# A helical minibinder against YceI, mutation by mutation

The starting design is an 85-residue minibinder whose two helices, joined by a loop, lie against the polyisoprenoid-binding protein YceI from Flavobacteriaceae.

Target sequence: MKNLKSIALAVIVAVSTLSASAQTTKKVDVSKSKVLWLAKKVGGQHNGDIALKEGALILKGSKIVGGNFVVDMKTINTTDLEGEWKGKLDGHLKADDFFGVEANPTATLVFKTIGVKAKNTYAVTADLTIKGKTAPVTFDLVANKGVANAKLMVDRTKYDIKYGSKNFGALADKAIDDEFELKVNLKY

Starting binder sequence: SILIIILLILVTRQLITSIKDLKEAKKDIKETQKEIKEEKNPEDKEALEEKLKDLYKNKKAVKIQIIQQITAIIILIITLIELNQ

Here is the predicted structure of the unmutated complex.
């Protein structure tokens, strides 16, 4: 009887020490942060931006140990075209055969593994969810003095965005590259 | 008795890790203080000062974790002694 109470107390105390972690959440300033995209096709390329809805980096001391981000897909914006051509591209990027923005208004990225590569530089593998599909992406993150930078190469066909893909029936002279580039500058 | 010994091993390993974290926290504070002293850009200096505030919070949190882990080890040892009576 006496030993059972003592064992129960010791287990409770030991378990409570296992749950503690010294972490700080640093919210991203979305108004001061930028996400730039670059897409290539046969005979050309286009570029633009897109806004974050929200984001955060998780720190343990001086090291980044996590991150989560929500992209507002409704804000996708072509910057190298004007007028009718801009409207056509922005409209197509939002269409169901591309990003399907009406049904999927957000995309998300969540850090899964993080390795320290050098001072202020991390090798990150994250789950990226676009159009309701999740696939991993790997990139370097450089973070110092309230600024974080990354460049991601994303294969759109992993997210069932197959329009104009040479690997899914597009003609060779009209193909759109399966990979697009994201350059991310975060203020946090 | 076996359960108590397993928990004692686990909490002791956590304590060793927390002591390493405290040493790293002290090192990070020292390095950040040096960076603040040498930084001339006002915006970068402000970012480093905010980082320093966060590092002090982290140091305090790690110290509290260490106290809790030592307390748990003491209770586990007392429990083990009582089981052998």
């Amino acid at each position: 009887m006496k030993n059972l109470k003592s064992i129960a107390l010791a287990v409770i105390v030991a378990v409570s020490t296992l749950s503690a972690s010294a972490q700080t959440t640093k919210k991203v300033d979305v108004s001061k942060s930028k996400v730039l995209w670059l897409a290539k096709k046969v005979g050309g390329q286009h570029n633009g931006d897109i806004a974050l809805k929200e984001g955060a980096l998780i720190l343990k001391g001086s090291k980044i140990v996590g991150g989560n981000f929500v992209v507002d897909m409704k804000t996708i914006n072509t910057t190298d075209l004007e007028g009718e051509w801009k409207g056509k591209l922005d409209g197509h990027l939002k269409a169901d055969d591309f990003f399907g923005v009406e049904a999927n208004p957000t995309a998300t990225l969540v850090f899964k593994t993080i390795g320290v590569k050098a001072k202020n530089t991390y090798a990150v593998t994250a789950d990226l969810t676009i159009k309701g599909k999740t696939a991993p992406v790997t990139f370097d993150l450089v973070a110092n003095k309230g600024v974080a930078n990354a460049k991601l190469m994303v294969d759109r066909t992993k997210y069932d965005i197959k329009y104009g893909s040479k690997n899914f029936g597009a003609l060779a002279d009209k193909a759109i590259d399966d990979e697009f580039e994201l350059k991310v500058n975060l203020k946090y | 008795s076996i359960l108590i010994i397993i928990l004692l091993i686990l909490v002791t390993r956590q304590l060793i890790t927390s002591i390493k974290d405290l040493k790293e926290a002290k090192k990070d504070i020292k390095e950040t203080q040096k960076e603040i002293k040498e930084e001339k850009n006002p915006e970068d200096k402000e970012a480093l000062e905010e980082k320093l505030k966060d590092l002090y919070k982290n140091k305090k949190a790690v110290k509290i974790q260490i106290i809790q882990q030592i307390t748990a080890i003491i209770i586990l040892i007392i429990t083990l002694i009582e089981l052998n009576q």

One part of the interface is hydrophobic: binder Leu7, Val11, Ile75, Leu76, Thr79 and Leu83 gather around the target's N-terminal helix. Just past that helix, the backbone of target Ala20 hydrogen-bonds with binder Gln65. The rest is largely polar. Binder Asp21, Glu24, Glu35 and Glu39 pair with target Lys60, Lys63, Lys119 and Lys145, respectively. Binder Glu50 and Asp54 share target Lys26, and binder Asp28 hydrogen-bonds to target Ser62.

All structures and outcomes here are computed, and none has been confirmed by experiment. Each mutant is built on the baseline, the best design so far, and compared with it.

## 1. L7A+Q14N+L55I+I75L

Against the target, L7A+Q14N+L55I+I75L makes for an essentially unchanged binder in the prediction. Binder Ala7 gives up leucine's contacts with target Val11 and Ala14, Leu75 only grazes target Ala10, and Ile55 keeps target Ser62 but loses Gly61. Binder Asn14, like the glutamine, hardly reaches target Leu18. The salt bridge from binder Glu50 also goes, but new packing by binder Lys51 on target Ser62 and binder Ala61 on target Ala22 may compensate. The baseline stays.

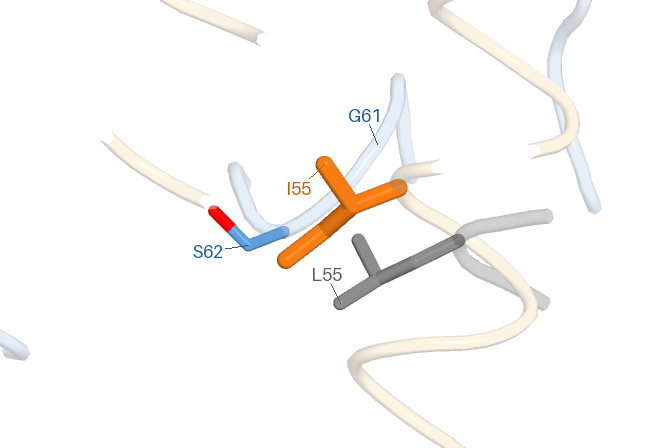
L55I beside target Gly61 and Ser62, with the old side chain gray, the new one orange and target residues blue. Throughout, dashed lines are the polar contacts of just the one model drawn; the text follows the consensus of the predictions, so the two can differ.

## 2. L7A+E24D+E35L+L76M

Predicted engagement of the target by L7A+E24D+E35L+L76M wanes, and the mutant is dropped. It has no reliable pose, so only the old contacts guide us. Binder Leu7 and Leu76 both pack on the target helix, while Glu24 and Glu35 pair with target Lys63 and Lys119. Disturbing both regions together may be too much.

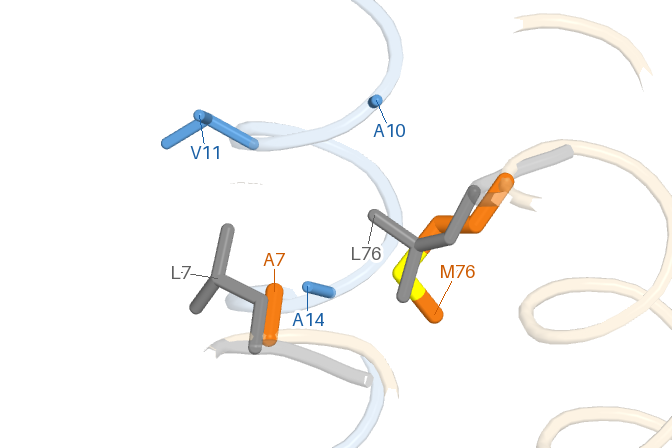
L76M and L7A near target Ala10, Val11 and Ala14.

## 3. V62A

For V62A, the computed result is a loss of binding relative to the baseline, which stands. Binder Val62 has no persistent contact with the target, and the mutant cannot be placed with confidence, so the contacts do not explain this. Valine may help support the binder's own fold.

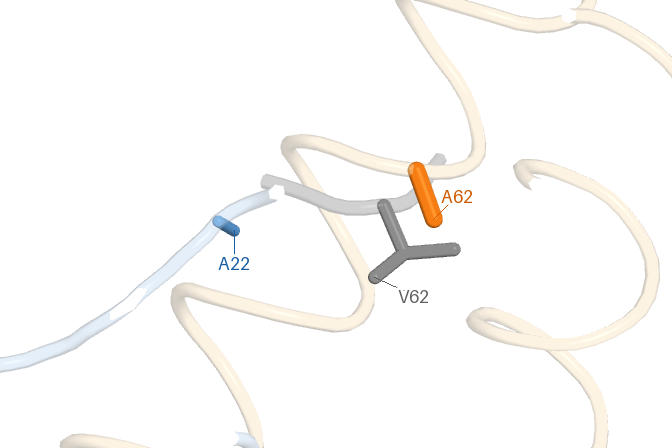
V62A near target Ala22.

## 4. D21A+E24I+A61G+L83A

The predicted grip of D21A+E24I+A61G+L83A is far looser than before, and it is discarded with its pose unresolved. The binder loses the carboxylates facing target Lys60 and Lys63, along with the leucine that covers target Asn3 and Ile7. Glycine at binder position 61 could also weaken the second helix. Any of these might contribute.

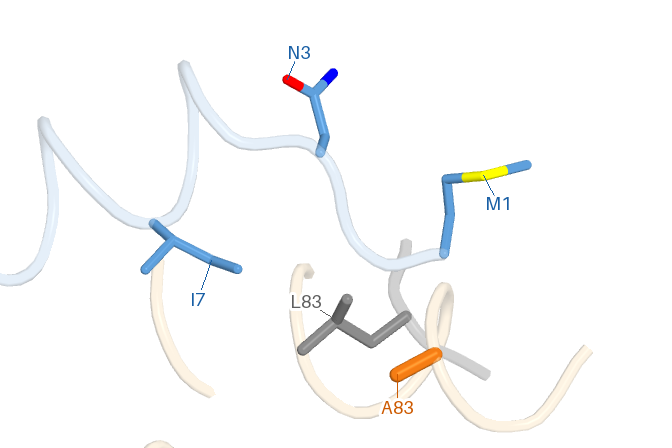
L83A near target Met1, Asn3 and Ile7.

## 5. D28T

D28T makes for a worse predicted binder and is not kept. Binder Asp28 hydrogen-bonds to target Ser62. The mutant gives no dependable structure, but a neutral, β-branched threonine plausibly fails to reproduce the carboxylate's bond, and it suits a helix poorly.

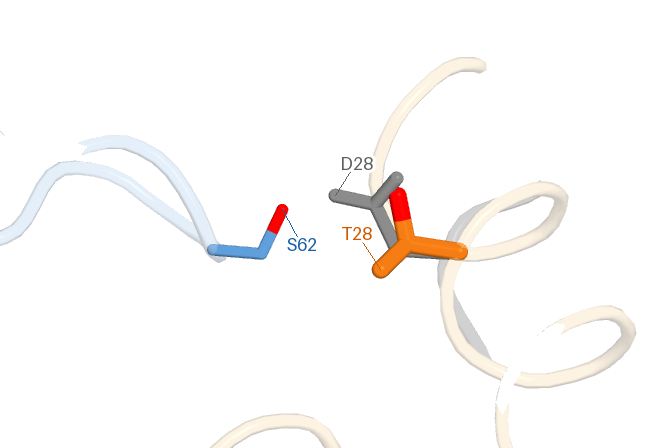
D28T beside target Ser62.

## 6. D21K

With D21K, modelled engagement falls sharply, and the baseline holds. Binder Asp21 forms a salt bridge with target Lys60, so the mutation turns an attraction into a likely repulsion. No trustworthy pose shows this directly, but both replacements tried here so far remove negative charge beside a target lysine, and both mutants fare badly.

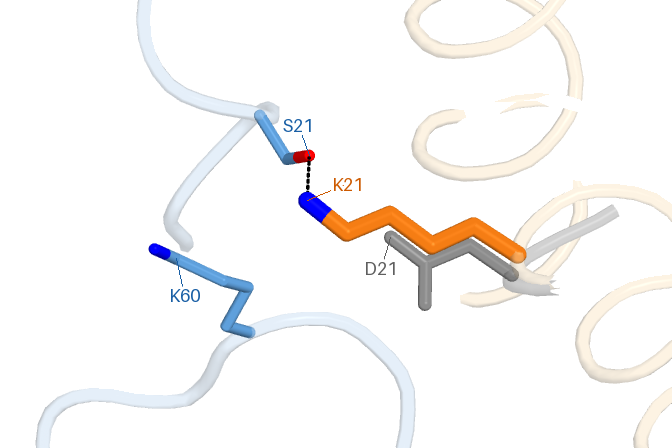
D21K near target Ser21 and Lys60.

## 7. E39W+D54E

E39W+D54E brings a large loss in predicted binding and is set aside, its placement uncertain. Tryptophan in the binder's loop cannot replace the salt bridge from Glu39 to target Lys145. Binder Glu54 keeps the charge facing target Lys26 but holds it farther out. The tryptophan is the more drastic change, though the effects cannot be separated.

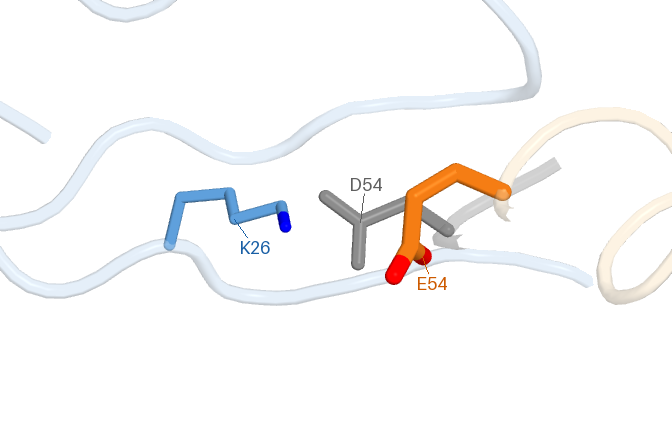
D54E beside target Lys26.

## 8. E39Q+V62R

The grip of E39Q+V62R is predicted to be much looser, so neither mutation is retained. Binder Gln39 preserves glutamate's shape without its charge toward target Lys145. Arginine puts a long cation at binder position 62, where valine has no steady target partner. Without a credible pose, either could be responsible.

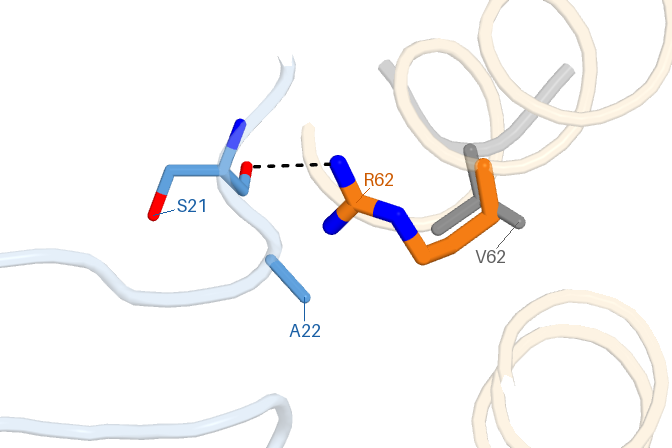
V62R near target Ser21 and Ala22.

## 9. E39M+E82L

E39M+E82L makes for a far worse binder in the model, with no settled pose, and is rejected. Binder Glu82 only brushes target Asn3 and Ser6, whereas Met39 again removes the charge paired with target Lys145. Suspicion falls on position 39, though it has not been changed alone.

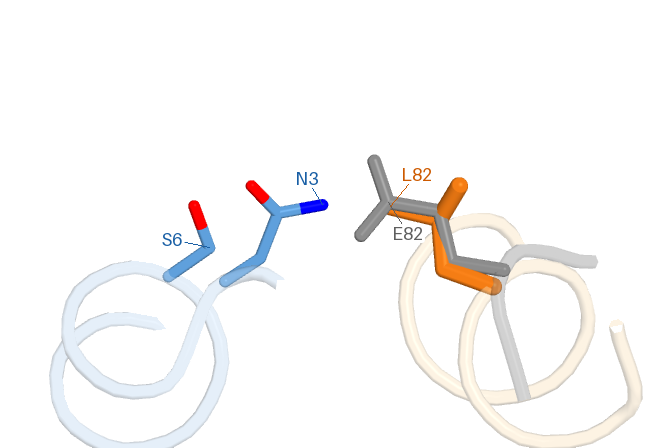
E82L near target Asn3 and Ser6.

## 10. E24D+Q65L

Predicted engagement intensifies with E24D+Q65L, which becomes the baseline. Binder Leu65 trades glutamine's backbone hydrogen bond for packing across target Ala20, Ser21 and Ala22, small residues that a nonpolar side chain can cover closely. The shorter binder Asp24 lets go of target Lys63. Meanwhile, target Leu18 gains packing from binder Val11 and a backbone hydrogen bond from binder Gln14. Leucine looks the likelier contributor, but this pair alone cannot establish that.

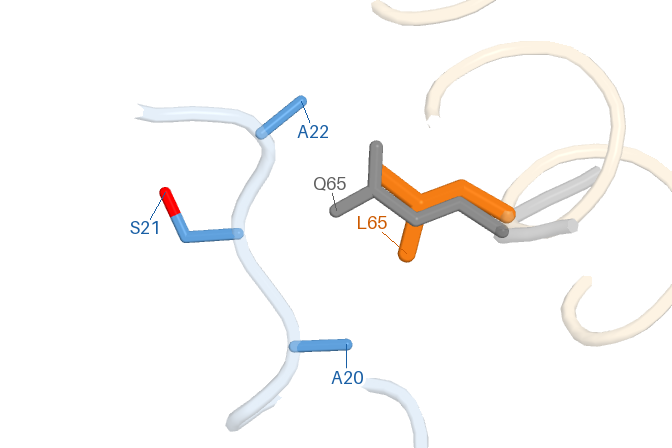
Q65L against target Ala20, Ser21 and Ala22.

## 11. Q14M+E39R

For Q14M+E39R, computed binding drops far below the baseline, which is kept. Methionine cannot make the side-chain hydrogen bond from binder Gln14 to the backbone of target Leu18, and binder Arg39 would set a positive charge against target Lys145. Both are plausible costs, although the pose is too uncertain to check.

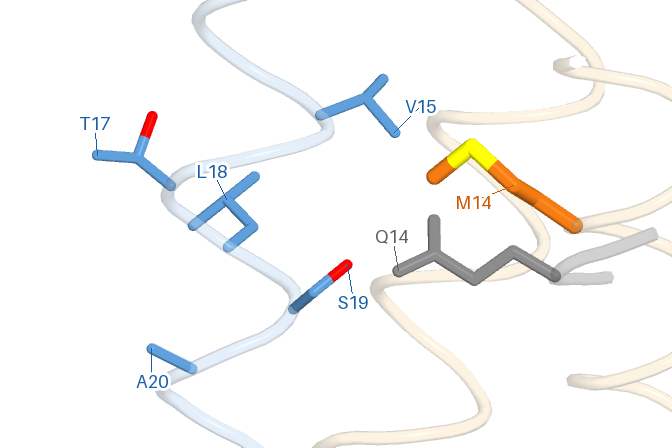
Q14M near target Val15, Thr17, Leu18, Ser19 and Ala20.

## 12. S18T

The modelled grip of S18T is about as tight as before, and it is not adopted. Neither serine nor threonine at binder position 18 holds a target contact. Binder Gln14 gains a hydrogen bond to the backbone of target Thr17, while binder Leu65 slips off target Ser21 and binder Gln69 off Thr17. These small shifts seem to cancel.

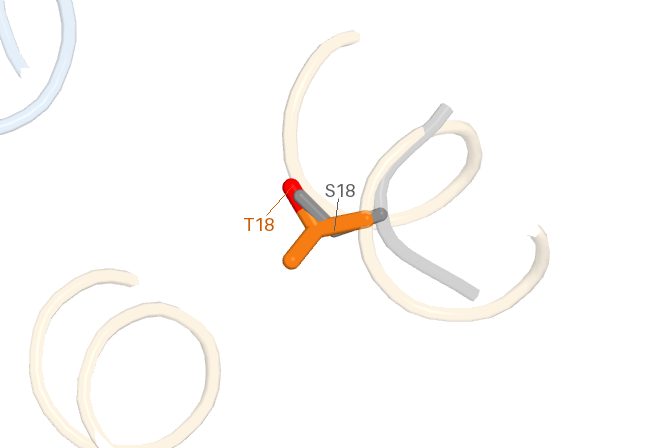
S18T, with no target residue close enough to be drawn.

## 13. E35D+E39D+L65Q+A72V

E35D+E39D+L65Q+A72V makes for a much poorer predicted binder and goes no further. Binder Asp35 no longer reaches target Lys119, although Asp39 still pairs with target Lys145. Binder Gln65 only skims target Ala20 and Ala22. Binder Val72 packs on target Val13 and Ala14, but its neighbours Gln69, Ile75 and Thr79 lose contacts with target Thr17, Val13 and Ala10, respectively. The added bulk may prop the helices apart. Evidently, keeping the Lys145 bridge is not enough.

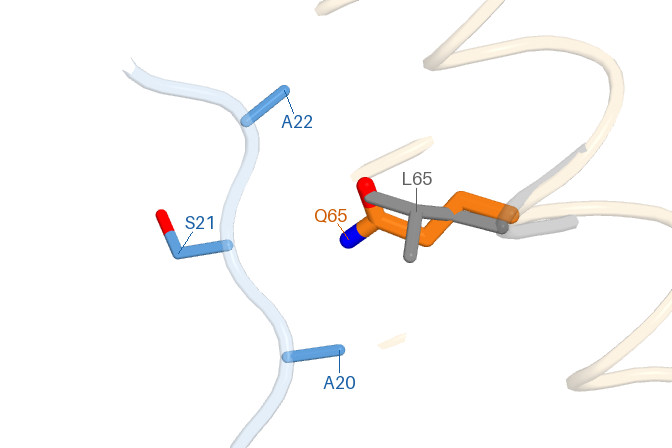
L65Q near target Ala20, Ser21 and Ala22.

## 14. L65Q

With L65Q alone, predicted engagement wanes, so leucine stays. Binder Gln65 recovers its hydrogen bond to the backbone of target Ala20 but gives up the packing across Ala20 to Ala22. Binder Gln69 also leaves target Thr17, while binder Leu83 picks up target Lys2. This reversal isolates position 65 and suggests that covering the loop is worth more than a hydrogen bond that water could equally supply.

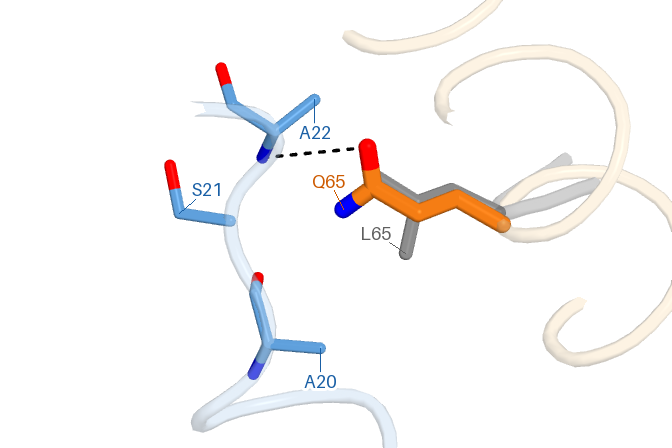
L65Q beside target Ala20, Ser21 and Ala22.

## 15. E31V+E38Q+N58Y+E82F

E31V+E38Q+N58Y+E82F yields a gain in computed binding and takes over as the baseline. Where binder Asn58 only grazes the target, Tyr58 packs on target Ala22, Lys60 and Gly61. A flat ring suits the backbone left exposed by glycine and can lie along lysine's aliphatic stem. Binder Val31, Gln38 and Phe82 make no lasting target contacts, and binder Leu55 loses target Ser62. Tyrosine is the most visible explanation, but its contribution is not isolated.

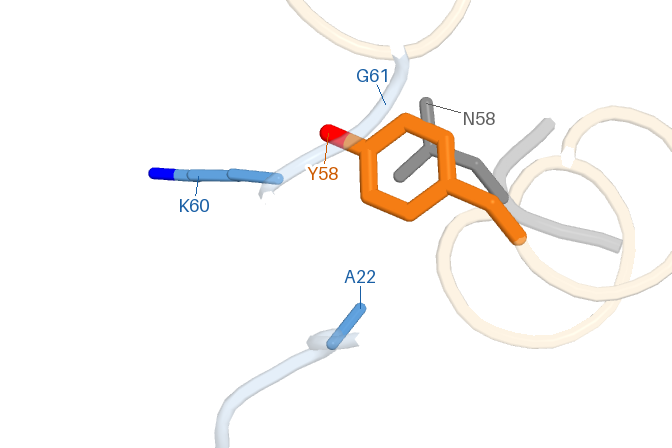
N58Y against target Ala22, Lys60 and Gly61.

## 16. K51H

The predicted grip of K51H is tighter than before, and the mutation is carried forward. Binder Lys51 hardly meets target Ser62, whereas histidine both packs on it and hydrogen-bonds to it. The compact polar ring probably fits better, and it also removes a positive charge from a lysine-rich neighbourhood. Binder Asp28 now packs on target Ser62 and bonds to its backbone, and binder Asp54 adds packing on target Thr24. Binder Asp21 loses its bridge to target Lys60, so that pairing appears dispensable here.

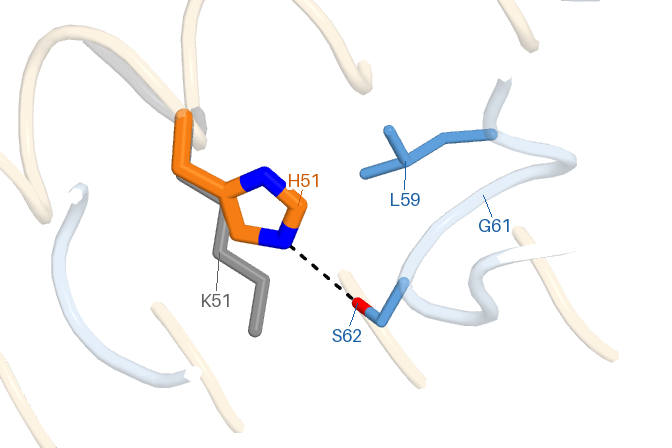
K51H near target Leu59, Gly61 and Ser62.

## 17. A47Q+I75Y

A47Q+I75Y makes for a far worse predicted binder and is not kept. Binder Gln47 packs on target Lys145, as alanine does. Binder Tyr75, however, leaves isoleucine's place on target Ala10 and Val13 for Ile7, and the pose shifts. Binder Leu7 loses target Val11 and Ala14, and on target Leu18, binder Leu65 and Gln68 come in as Leu10 departs. The ring may be too large for this close helix packing, though Gln47 could share the blame.

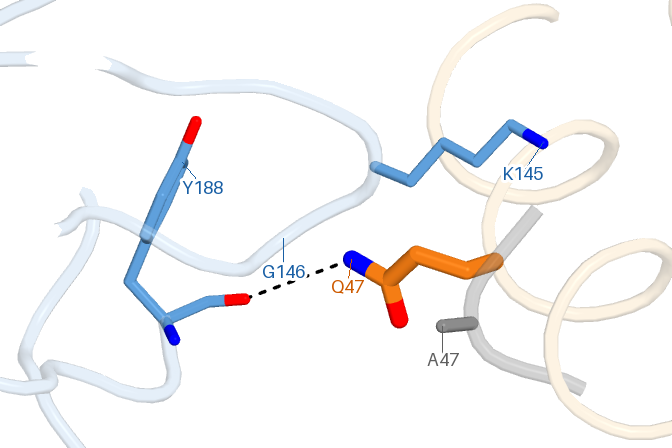
A47Q near target Lys145, Gly146 and Tyr188.

## What the target wants from a binder

The best design is mutant 16, which carries E24D+E31V+E38Q+K51H+N58Y+Q65L+E82F. It has a confidently modelled interface and is predicted to bind far better than the start.

Final binder sequence: SILIIILLILVTRQLITSIKDLKDAKKDIKVTQKEIKQEKNPEDKEALEEHLKDLYKYKKAVKILIIQQITAIIILIITLIFLNQ

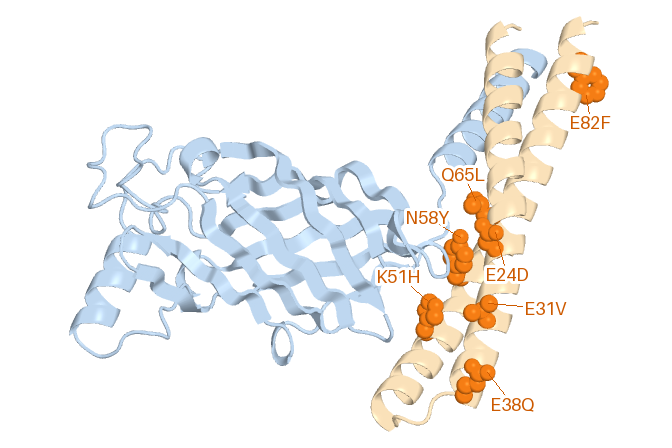
The whole final complex, with the target pale blue, the binder pale orange and side chains that differ from the start as orange spheres.

Along the target's N-terminal helix, the predictions favor a close, mostly aliphatic surface, supplied by binder Leu7, Leu10, Val11, Ala72, Ile75, Leu76, Thr79 and Leu83, with Gln14 bonding to the backbone of target Leu18. Across the target's loops, they favor binder Leu65 over target Ala20 and Ser21, and binder His51 and Asp28 at target Ser62. Single mutations support each of those three choices. An aromatic ring at binder position 58, over target Lys60 and Gly61, also looks useful, on less direct evidence.

The favored designs keep binder Glu39 facing target Lys145, and Glu50 and Asp54 facing target Lys26. Every mutant that replaces Glu39 does much worse in the predictions, although always alongside other changes. Not every salt bridge is needed, since those to target Lys60 and Lys63 disappear as the design improves.

The predictions argue against lysine at binder position 21, threonine at 28, alanine at 62 and glutamine at 65. More tentatively, they discourage extra bulk at binder positions 72 and 75, where the two proteins' helices already lie close together.